# A nanobody against a Pseudomonas J517_1871 family lipoprotein

The starting design is a 113-residue nanobody (VHH) that meets its target, a J517_1871 family lipoprotein from Pseudomonas, with all three CDR loops and part of its framework. Every effect described here rests on a computer model's assessment of the interface, so structures and outcomes alike are computed, not measured.

Target sequence, possibly one domain of the protein: MRAIALFIAAATLAGCTMPFDDLRNNDFVSVQPQPAPSDIAGVWTGSAGPYLMTLIINSDGTGSHCYTWGESNVLERLKFDGNQVRIQDGSRLKVYRSGYQLIGQAPYTGSQPINFVQDSNLANASVYCAKNL

Starting nanobody: QVQLQESGGGLVQAGGSLRLSCAASGNNANVFSAGWYRQAPGKEREFVAAITFFGEIDYADSVKGRFTISRDNAKNTVYLQMNSLKPEDTAVYYCASATNGYWGQGTQVTVSS

This is the structural model for those sequences.
């Protein structure tokens, strides 16, 4: 592919990729954000196994999903669809309040709930997420 | 910055098996959301399988029950176990990392009848 610049350009136009919002054909681009209730909207930080993650859920249903594991960091878009956080990678997380926590439940059997606490100043977020959110 | 390298492709008889690997390397490399696509000559690239950050797995209908995606985050590697291969599975198989937004160079799989 790289032997000839002209060849590489011609051969790869159909196969070149940009970051994509629909790895699984999950239709993230077409999801319409729904207003988030005041007790769901906010900045939420919690642990999911080895990952430290922060959700920003805006009142208009738009937001960000950021997480860190070791030296790996990810920042993606999210949309609230009325009861689920839809994440740019196709992940889905049902969210609801339980006391002072936001509970996230992945849609597969055997998944453990994720307990989020309010973190509006990003004090509990990873260094990467606190800097980039 | 991130490089994805597929391996494990080759020539196999119908009914046989292959295991594809895709290793991510480079700064901030990961396979936290990753998938496999394929493209046969003269055809559009099509979705094969994906695994998301939360571990949700999805397959194209044409490969369900025959292919299995898995991931080893400690090795920054995603796998595709392909069993009961058919001639129509012949294609270049591409790994993709949605969290990094990169594609691999592809690996050829050829299934002879």
């Amino acid at each position: 592919m790289r032997a000839i610049a002209l060849f590489i350009a011609a051969a790869t136009l159909a196969g070149c990729t940009m970051p994509f919002d629909d790895l699984r054909n999950n239709d993230f681009v077409s999801v319409q954000p729904q207003p988030a209730p005041s007790d769901i909207a906010g900045v939420w930080t919690g642990s999911a196994g080895p990952y430290l993650m922060t959700l920003i859920i805006n009142s208009d249903g738009t937001g960000s999903h950021c997480y860190t594991w070791g030296e790996s960091n990810v920042l993606e878009r999210l949309k609230f669809d009325g009861n689920q956080v839809r994440i740019q990678d196709g992940s889905r997380l049902k969210v609801y309040r339980s006391g002072y926590q936001l509970i996230g439940q992945a849609p597969y059997t055997g998944s453990q709930p994720i307990n989020f606490v309010q973190d509006s100043n990003l004090a509990n977020a990873s260094v990467y997420c606190a800097k980039n959110l | 910055q991130v490089q994805l390298q597929e391996s494990g492709g080759g020539l196999v008889q119908a009914g046989g098996s292959l295991r594809l690997s895709c290793a991510a390397s480079g700064n901030n490399a990961n396979v936290f959301s990753a998938g496999w696509y394929r493209q046969a000559p003269g055809k559009e690239r099509e979705f094969v399988a994906a695994i998301t950050f939360f571990g949700e797995i999805d397959y194209a209908d044409s490969v369900k029950g025959r292919f299995t995606i898995s991931r080893d985050n400690a090795k920054n590697t995603v796998y595709l176990q392909m069993n009961s291969l058919k001639p129509e599975d012949t294609a270049v198989y591409y790994c993709a990392s949605a969290t990094n937004g990169y594609w691999g160079q592809g690996t050829q799989v050829t299934v002879s009848s």

Numbering is sequential along each chain, not by an antibody scheme. The binder's CDR1 and CDR2 lie across the target's strands, with Phe32 and Phe53 against an aromatic patch around target Tyr51 and Tyr67, and Ser33 hydrogen-bonded to target Asp89. Framework residues and CDR3 cover the target loop containing Phe20, Leu23 and Arg24.

Each step makes one substitution in the template, the best design so far, and is compared with it.

## CDR1 and CDR2 on the target's strands

Step 1. True or false: the F54L variant, altered in CDR2, is predicted to bind less tightly than the template.

Prediction: False; it binds far more tightly and becomes the template. Phe54 packs against target Ile87, Ser91, Leu93, Ala106 and Ile114. Leucine keeps only Ser91 of these, but its backbone hydrogen-bonds to target Tyr108, and binder Phe53 now reaches target Ile87 and Ser91. The smaller hydrophobic side chain may let the whole loop settle better.

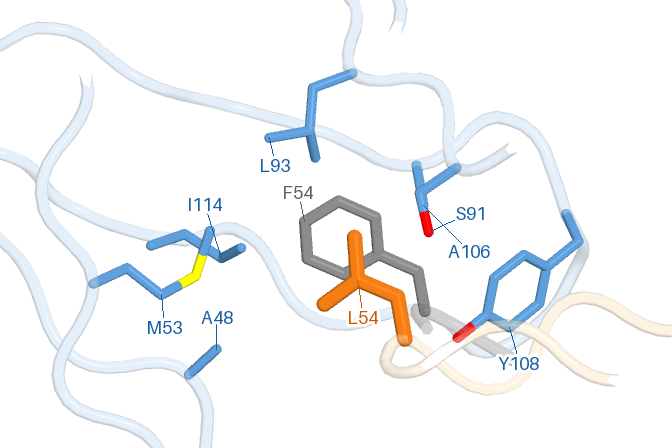
F54L near target Ser91, Leu93 and Tyr108, with the old side chain gray, the new one orange and target residues blue. Here and below, any dashes link polar atoms that lie close in one sampled model; the description keeps to bonds found in a majority of the models.

Step 2. Is it correct to expect F32R, in CDR1, to outperform the template in binding?

Prediction: Incorrect; it underperforms and is dropped. Phe32 lies against target Tyr51, Tyr67, Trp69, Ser72 and Val74. Arginine keeps the aromatic neighbors and hydrogen-bonds to Ser72, but loses Val74. Hydrogen bonds from binder Ala29 to target Ser72 and binder Asn73 to target Tyr51 also disappear. This patch probably suits a nonpolar ring better than a charge.

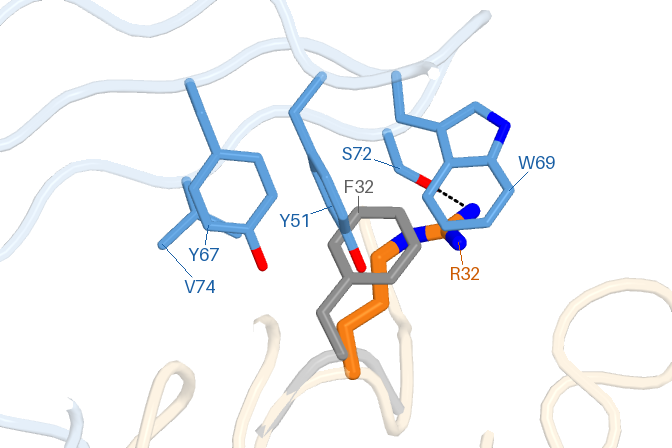
F32R with target Tyr51, Tyr67, Trp69, Ser72 and Val74.

Step 3. Is the F53V variant, altered in CDR2, a stronger or weaker binder in the model?

Prediction: Stronger, so it becomes the template. Valine gives up the ring's contacts with target His65, Ile87 and Ser91, while keeping Tyr51, Met53, Tyr67 and the backbone hydrogen bond to Asp89. Binder Leu54 gains target Met53. A compact side chain seems to supply the useful packing while leaving its neighbor room.

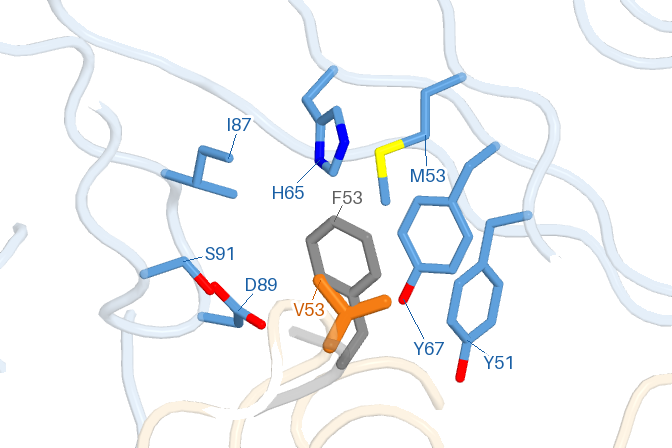
F53V with target Tyr51, Met53, His65, Tyr67 and Asp89.

## CDR3 and the flank of CDR2

Step 4. Is A98I, in CDR3, expected to make the binder stickier toward the target?

Prediction: No, likely about unchanged, and the template stays. Ala98 touches target Leu23, and isoleucine adds Phe20, but binder Ala96 loses that same ring. The packing appears merely to change hands, and a new salt bridge from binder Arg45 to target Asp22 brings no clear benefit.

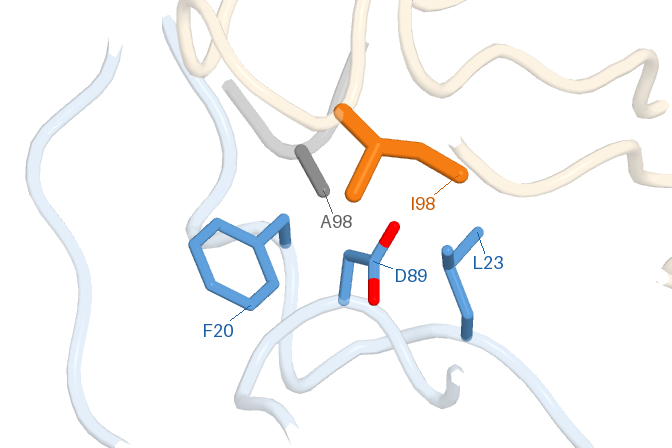
A98I with target Phe20 and Leu23.

Step 5. True or false: the E56D variant, altered in CDR2, is predicted to bind less tightly than the template.

Prediction: False; binding is roughly equal, and Glu56 stays. Glutamate forms a salt bridge with target Arg92 and packs on Tyr108. The shorter aspartate keeps Tyr108 and pairs with target Arg24 instead. Either acid can apparently find an arginine here.

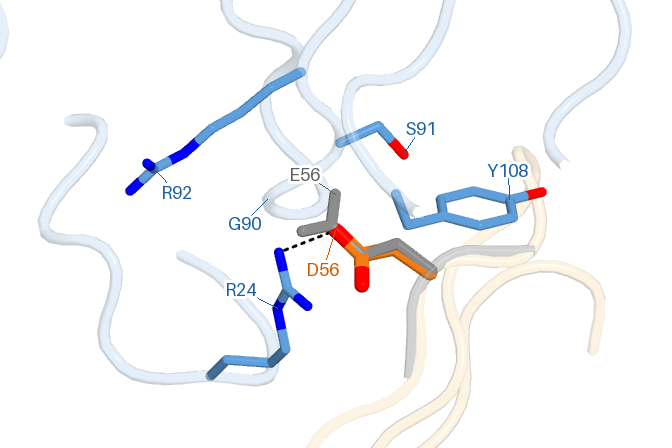
E56D with target Arg24, Arg92 and Tyr108.

Step 6. Is it correct to expect L54R, in CDR2, to outperform the template?

Prediction: Incorrect; it falls far short and is dropped. Leu54 packs on target Met53, Ser91 and Leu93, with its backbone bonded to Tyr108. The arginine variant cannot be placed reliably, so its contacts are unknown. A long, charged side chain is plausibly costly in this largely nonpolar site.

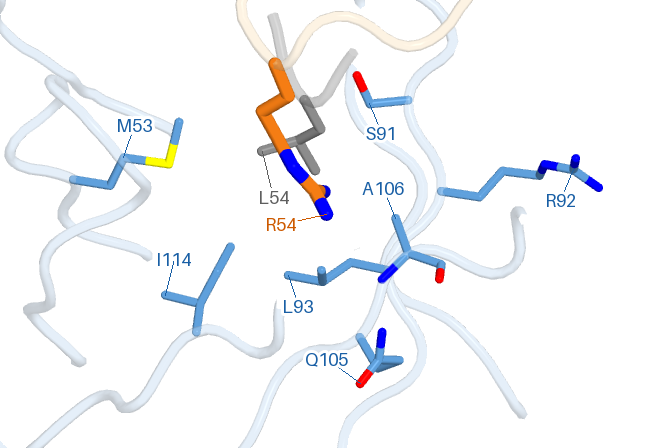
L54R laid onto the earlier design's pose, with target Met53, Ser91, Arg92 and Leu93.

## Around target Leu23 and Asp89

Step 7. Is the S33G variant, altered in CDR1, predicted to be a stronger or weaker binder?

Prediction: Weaker, so Ser33 stays. Its hydroxyl hydrogen-bonds to target Asp89, whereas glycine only grazes Asp89 and Leu23. New backbone bonds from binder Val53 and Leu54 to target Ser91 do not appear to compensate, and Val53 loses target Tyr51. The aspartate probably benefits from a small polar partner.

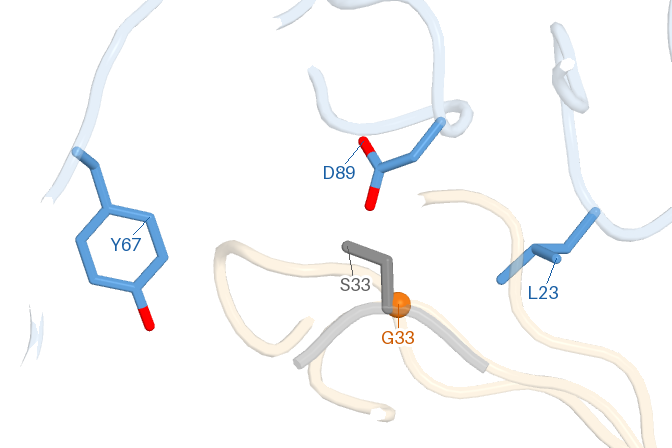
S33G with target Leu23, Tyr67 and Asp89.

Step 8. Is T52L, in CDR2, expected to make the binder stickier?

Prediction: Yes, likely stickier, and it joins the template. Thr52 packs along target Asp89, Gly90 and Ser91, hydrogen-bonding to the last. Leucine gives up that bond, keeps Gly90 and reaches across to target Leu23 and Arg24. Hydrophobic contact with this second loop seems worth more than the hydroxyl.

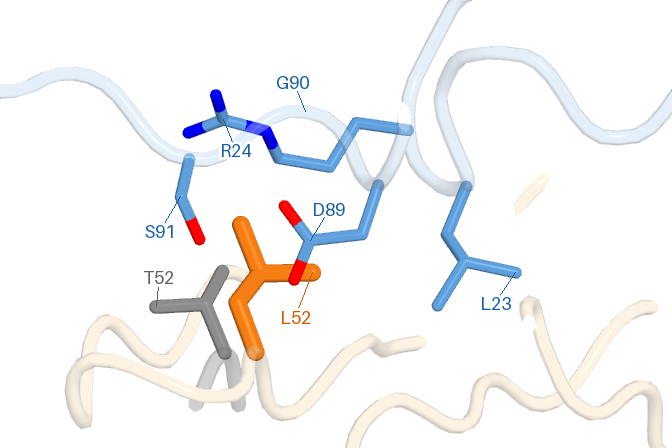
T52L with target Leu23, Arg24, Asp89, Gly90 and Ser91.

Step 9. True or false: the A98L variant, altered in CDR3, is predicted to bind less tightly than the template.

Prediction: False; binding is about equal, and Ala98 stays. Leucine trades alanine's contact with target Leu23 for Phe20. Binder Trp103 picks up Leu23 while binder Leu52 loses it. As with isoleucine, extra bulk seems only to redistribute the packing.

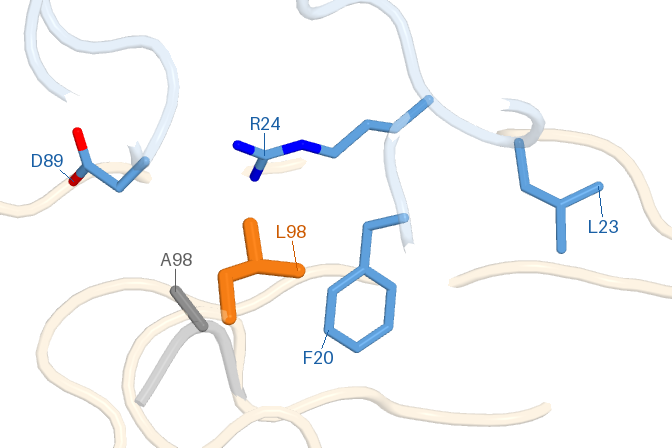
A98L with target Phe20, Leu23 and Arg24.

Step 10. Is it correct to expect V53R, in CDR2, to outperform the template?

Prediction: Incorrect; it underperforms and is set aside. Arginine still packs on target Tyr51 and Tyr67, and hydrogen-bonds to His65 and Tyr67. However, it loses valine's contact with target Met53 and the backbone bond to Asp89. The new polar contacts probably do not repay the cost of fitting a long, charged side chain here.

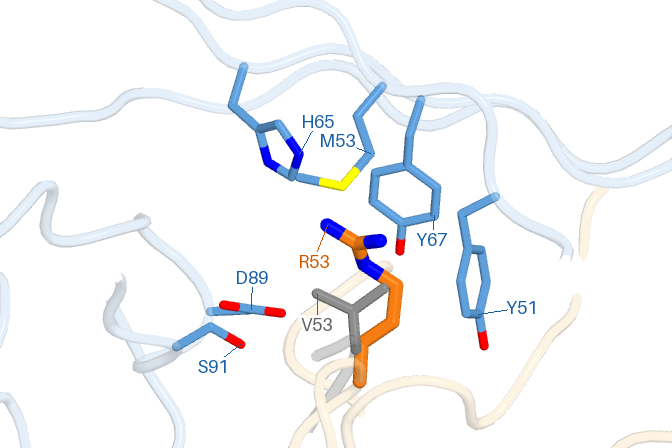
V53R with target Tyr51, Met53, His65, Tyr67 and Asp89.

Step 11. Is the S33Y variant, altered in CDR1, a stronger or weaker binder in the model?

Prediction: Much weaker, and Ser33 again stays. Tyrosine touches target Leu23 and bonds to the backbone of Asp89, replacing serine's bond to that residue. Binder Leu52 loses target Leu23, Val53 loses its bond to Asp89, and Leu54 loses Ser91. The ring likely crowds CDR2 out of position. Together with glycine, this suggests a need for both small size and polarity.

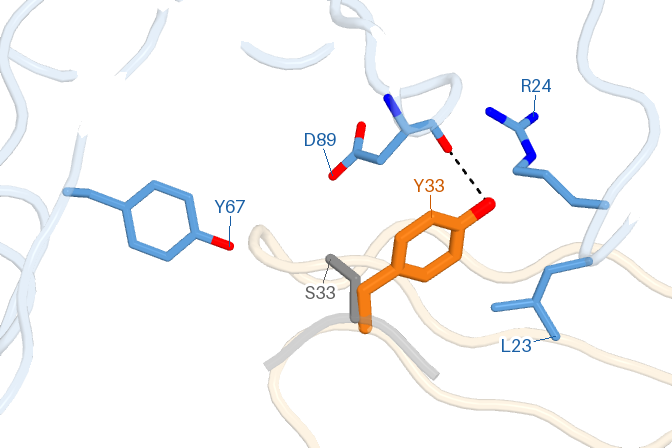
S33Y with target Leu23, Arg24, Tyr67 and Asp89.

## CDR3 and both sides of the CDR2 turn

Step 12. Is T99S, in CDR3, expected to make the binder stickier?

Prediction: Yes, likely stickier, and it is carried forward. Threonine and serine both pack on target Val74, so the local contact does not explain the gain. Elsewhere, binder Tyr37 and Ala96 gain target Pro19, while Ala96 and Trp103 lose target Phe20. Removing a methyl group may let this face sit differently against the target loop.

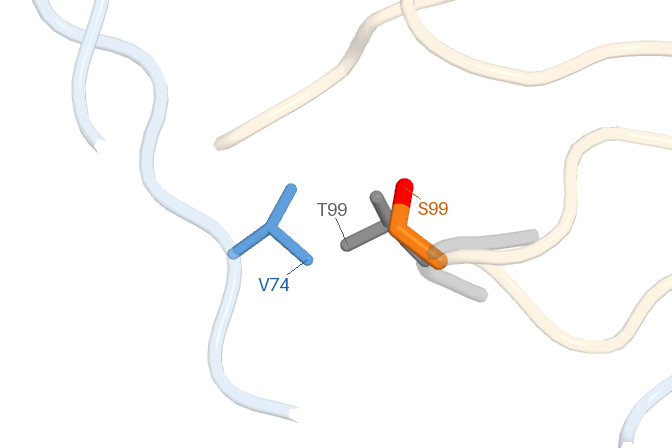
T99S with target Val74.

Step 13. True or false: the E56G variant, altered in CDR2, is predicted to bind less tightly than the template.

Prediction: True, far less tightly, so it is dropped. In this template Glu56 forms salt bridges with target Arg24 and Arg92 and packs on Tyr108. Glycine only brushes Tyr108, and binder Val53 loses its backbone bond to target Asp89. Since aspartate is tolerated, the missing negative charge is a likely cause, perhaps along with a floppier loop.

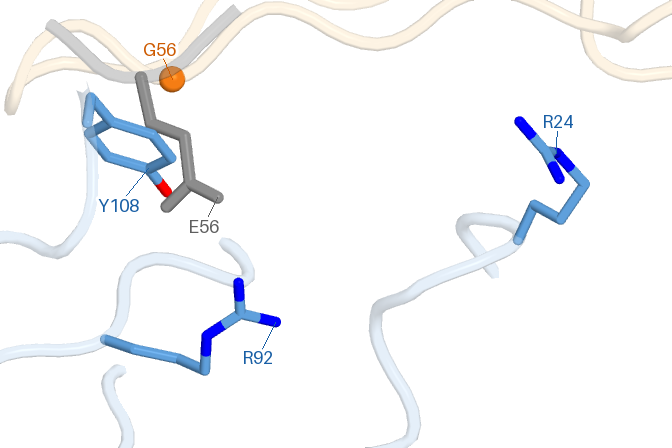
E56G with target Arg24, Arg92 and Tyr108.

Step 14. Is it correct to expect L52I, in CDR2, to outperform the template?

Prediction: Incorrect; it underperforms by a wide margin, and Leu52 stays. Leucine here touches target Leu23, Asp89 and Gly90, whereas isoleucine touches Asp89 and Ser91. Binder Val53 also loses its bond to target Asp89. Like threonine, isoleucine branches next to the backbone and misses Leu23, and it lacks threonine's hydroxyl too. Shape appears to matter as much as hydrophobicity.

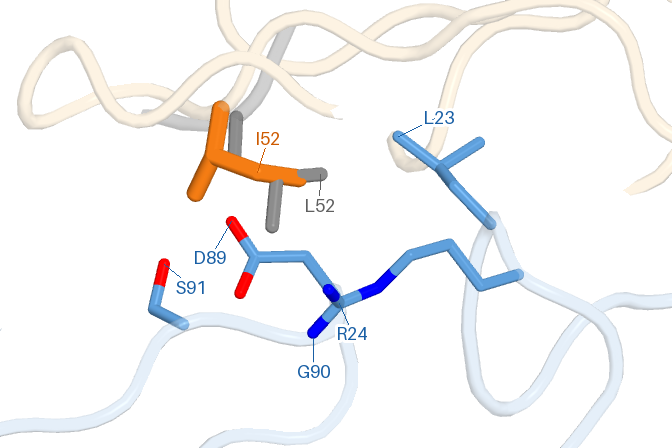
L52I with target Leu23, Asp89, Gly90 and Ser91.

## The margins of CDR1 and CDR2

Step 15. Is the N30T variant, altered in CDR1, predicted to be a stronger or weaker binder?

Prediction: Weaker, so the template stands. Asn30 only skims target Ser72, Asn73 and Val74, and threonine just grazes Ser72 and Val74. Binder Ala29 loses its backbone bond to target Ser72, and binder Tyr37 and Ala96 lose target Pro19. Asparagine may help by shaping the loop.

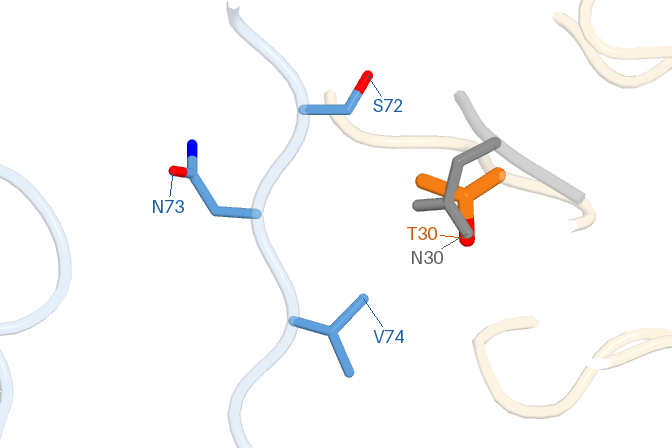
N30T with target Ser72, Asn73 and Val74.

Step 16. Is A34F, in CDR1, expected to make the binder stickier?

Prediction: No, likely far less sticky, and it is dropped. Neither alanine nor phenylalanine makes more than glancing contact with target Leu23. Yet binder Asn28 and Ala29 lose their hydrogen bonds to target Asn73 and Ser72, respectively. The bulky ring may distort CDR1 while adding little packing of its own.

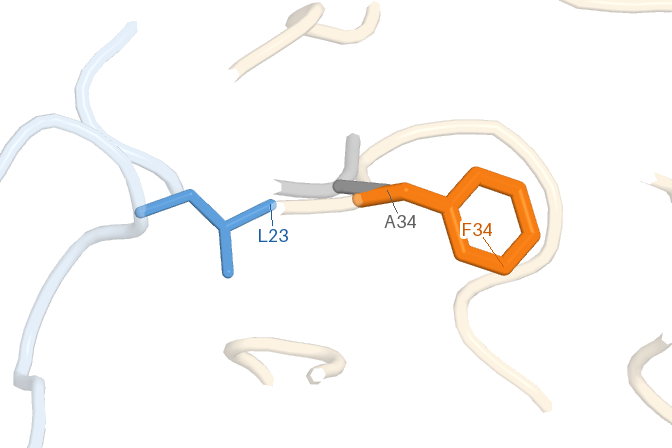
A34F with target Leu23.

Step 17. True or false: the G55A variant, altered in CDR2, is predicted to bind less tightly than the template.

Prediction: True, it binds less tightly, and Gly55 stays. Both residues sit just within reach of target Tyr108, so direct contact explains little. Farther away, binder Tyr37 and Ala96 lose target Pro19, and Ser99 loses target Val74. Glycine may permit a backbone turn that alanine strains.

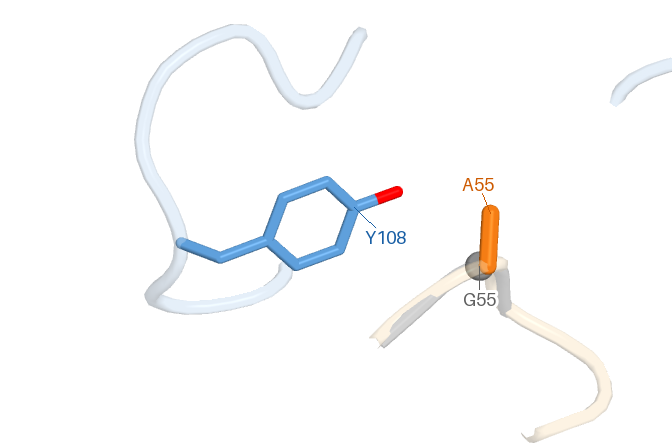
G55A with target Tyr108.

## What this target wants from a binder

The best design carries F54L, F53V, T52L and T99S. Its modelled interface is confident, and it is predicted to bind far better than the starting nanobody.

Final nanobody: QVQLQESGGGLVQAGGSLRLSCAASGNNANVFSAGWYRQAPGKEREFVAAILVLGEIDYADSVKGRFTISRDNAKNTVYLQMNSLKPEDTAVYYCASASNGYWGQGTQVTVSS

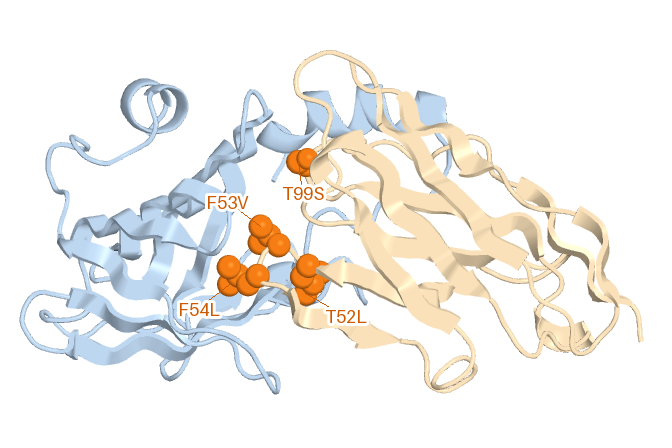
The whole final complex, with the target pale blue, the binder pale orange and side chains that differ from the start as orange spheres.

The predictions favor a CDR2 of moderately sized aliphatic residues: Leu52 reaching target Leu23, Val53 against target Tyr51, Met53 and Tyr67, and Leu54 against target Met53, Ser91 and Leu93. Glycine is preferred to alanine at binder position 55, followed by an acid at 56 facing target Arg24 and Arg92.

In CDR1 they favor Phe32 on the aromatic patch and a small hydrogen-bonding Ser33 beside target Asp89, with Asn30 and Ala34 left as they are. In CDR3, serine is preferred to threonine at 99, while larger aliphatic residues at 98 make little difference.

The predictions argue against arginine at binder positions 32, 53 and 54, bulky rings at 33 and 34, isoleucine at 52, and removing the side chain at 33 or 56.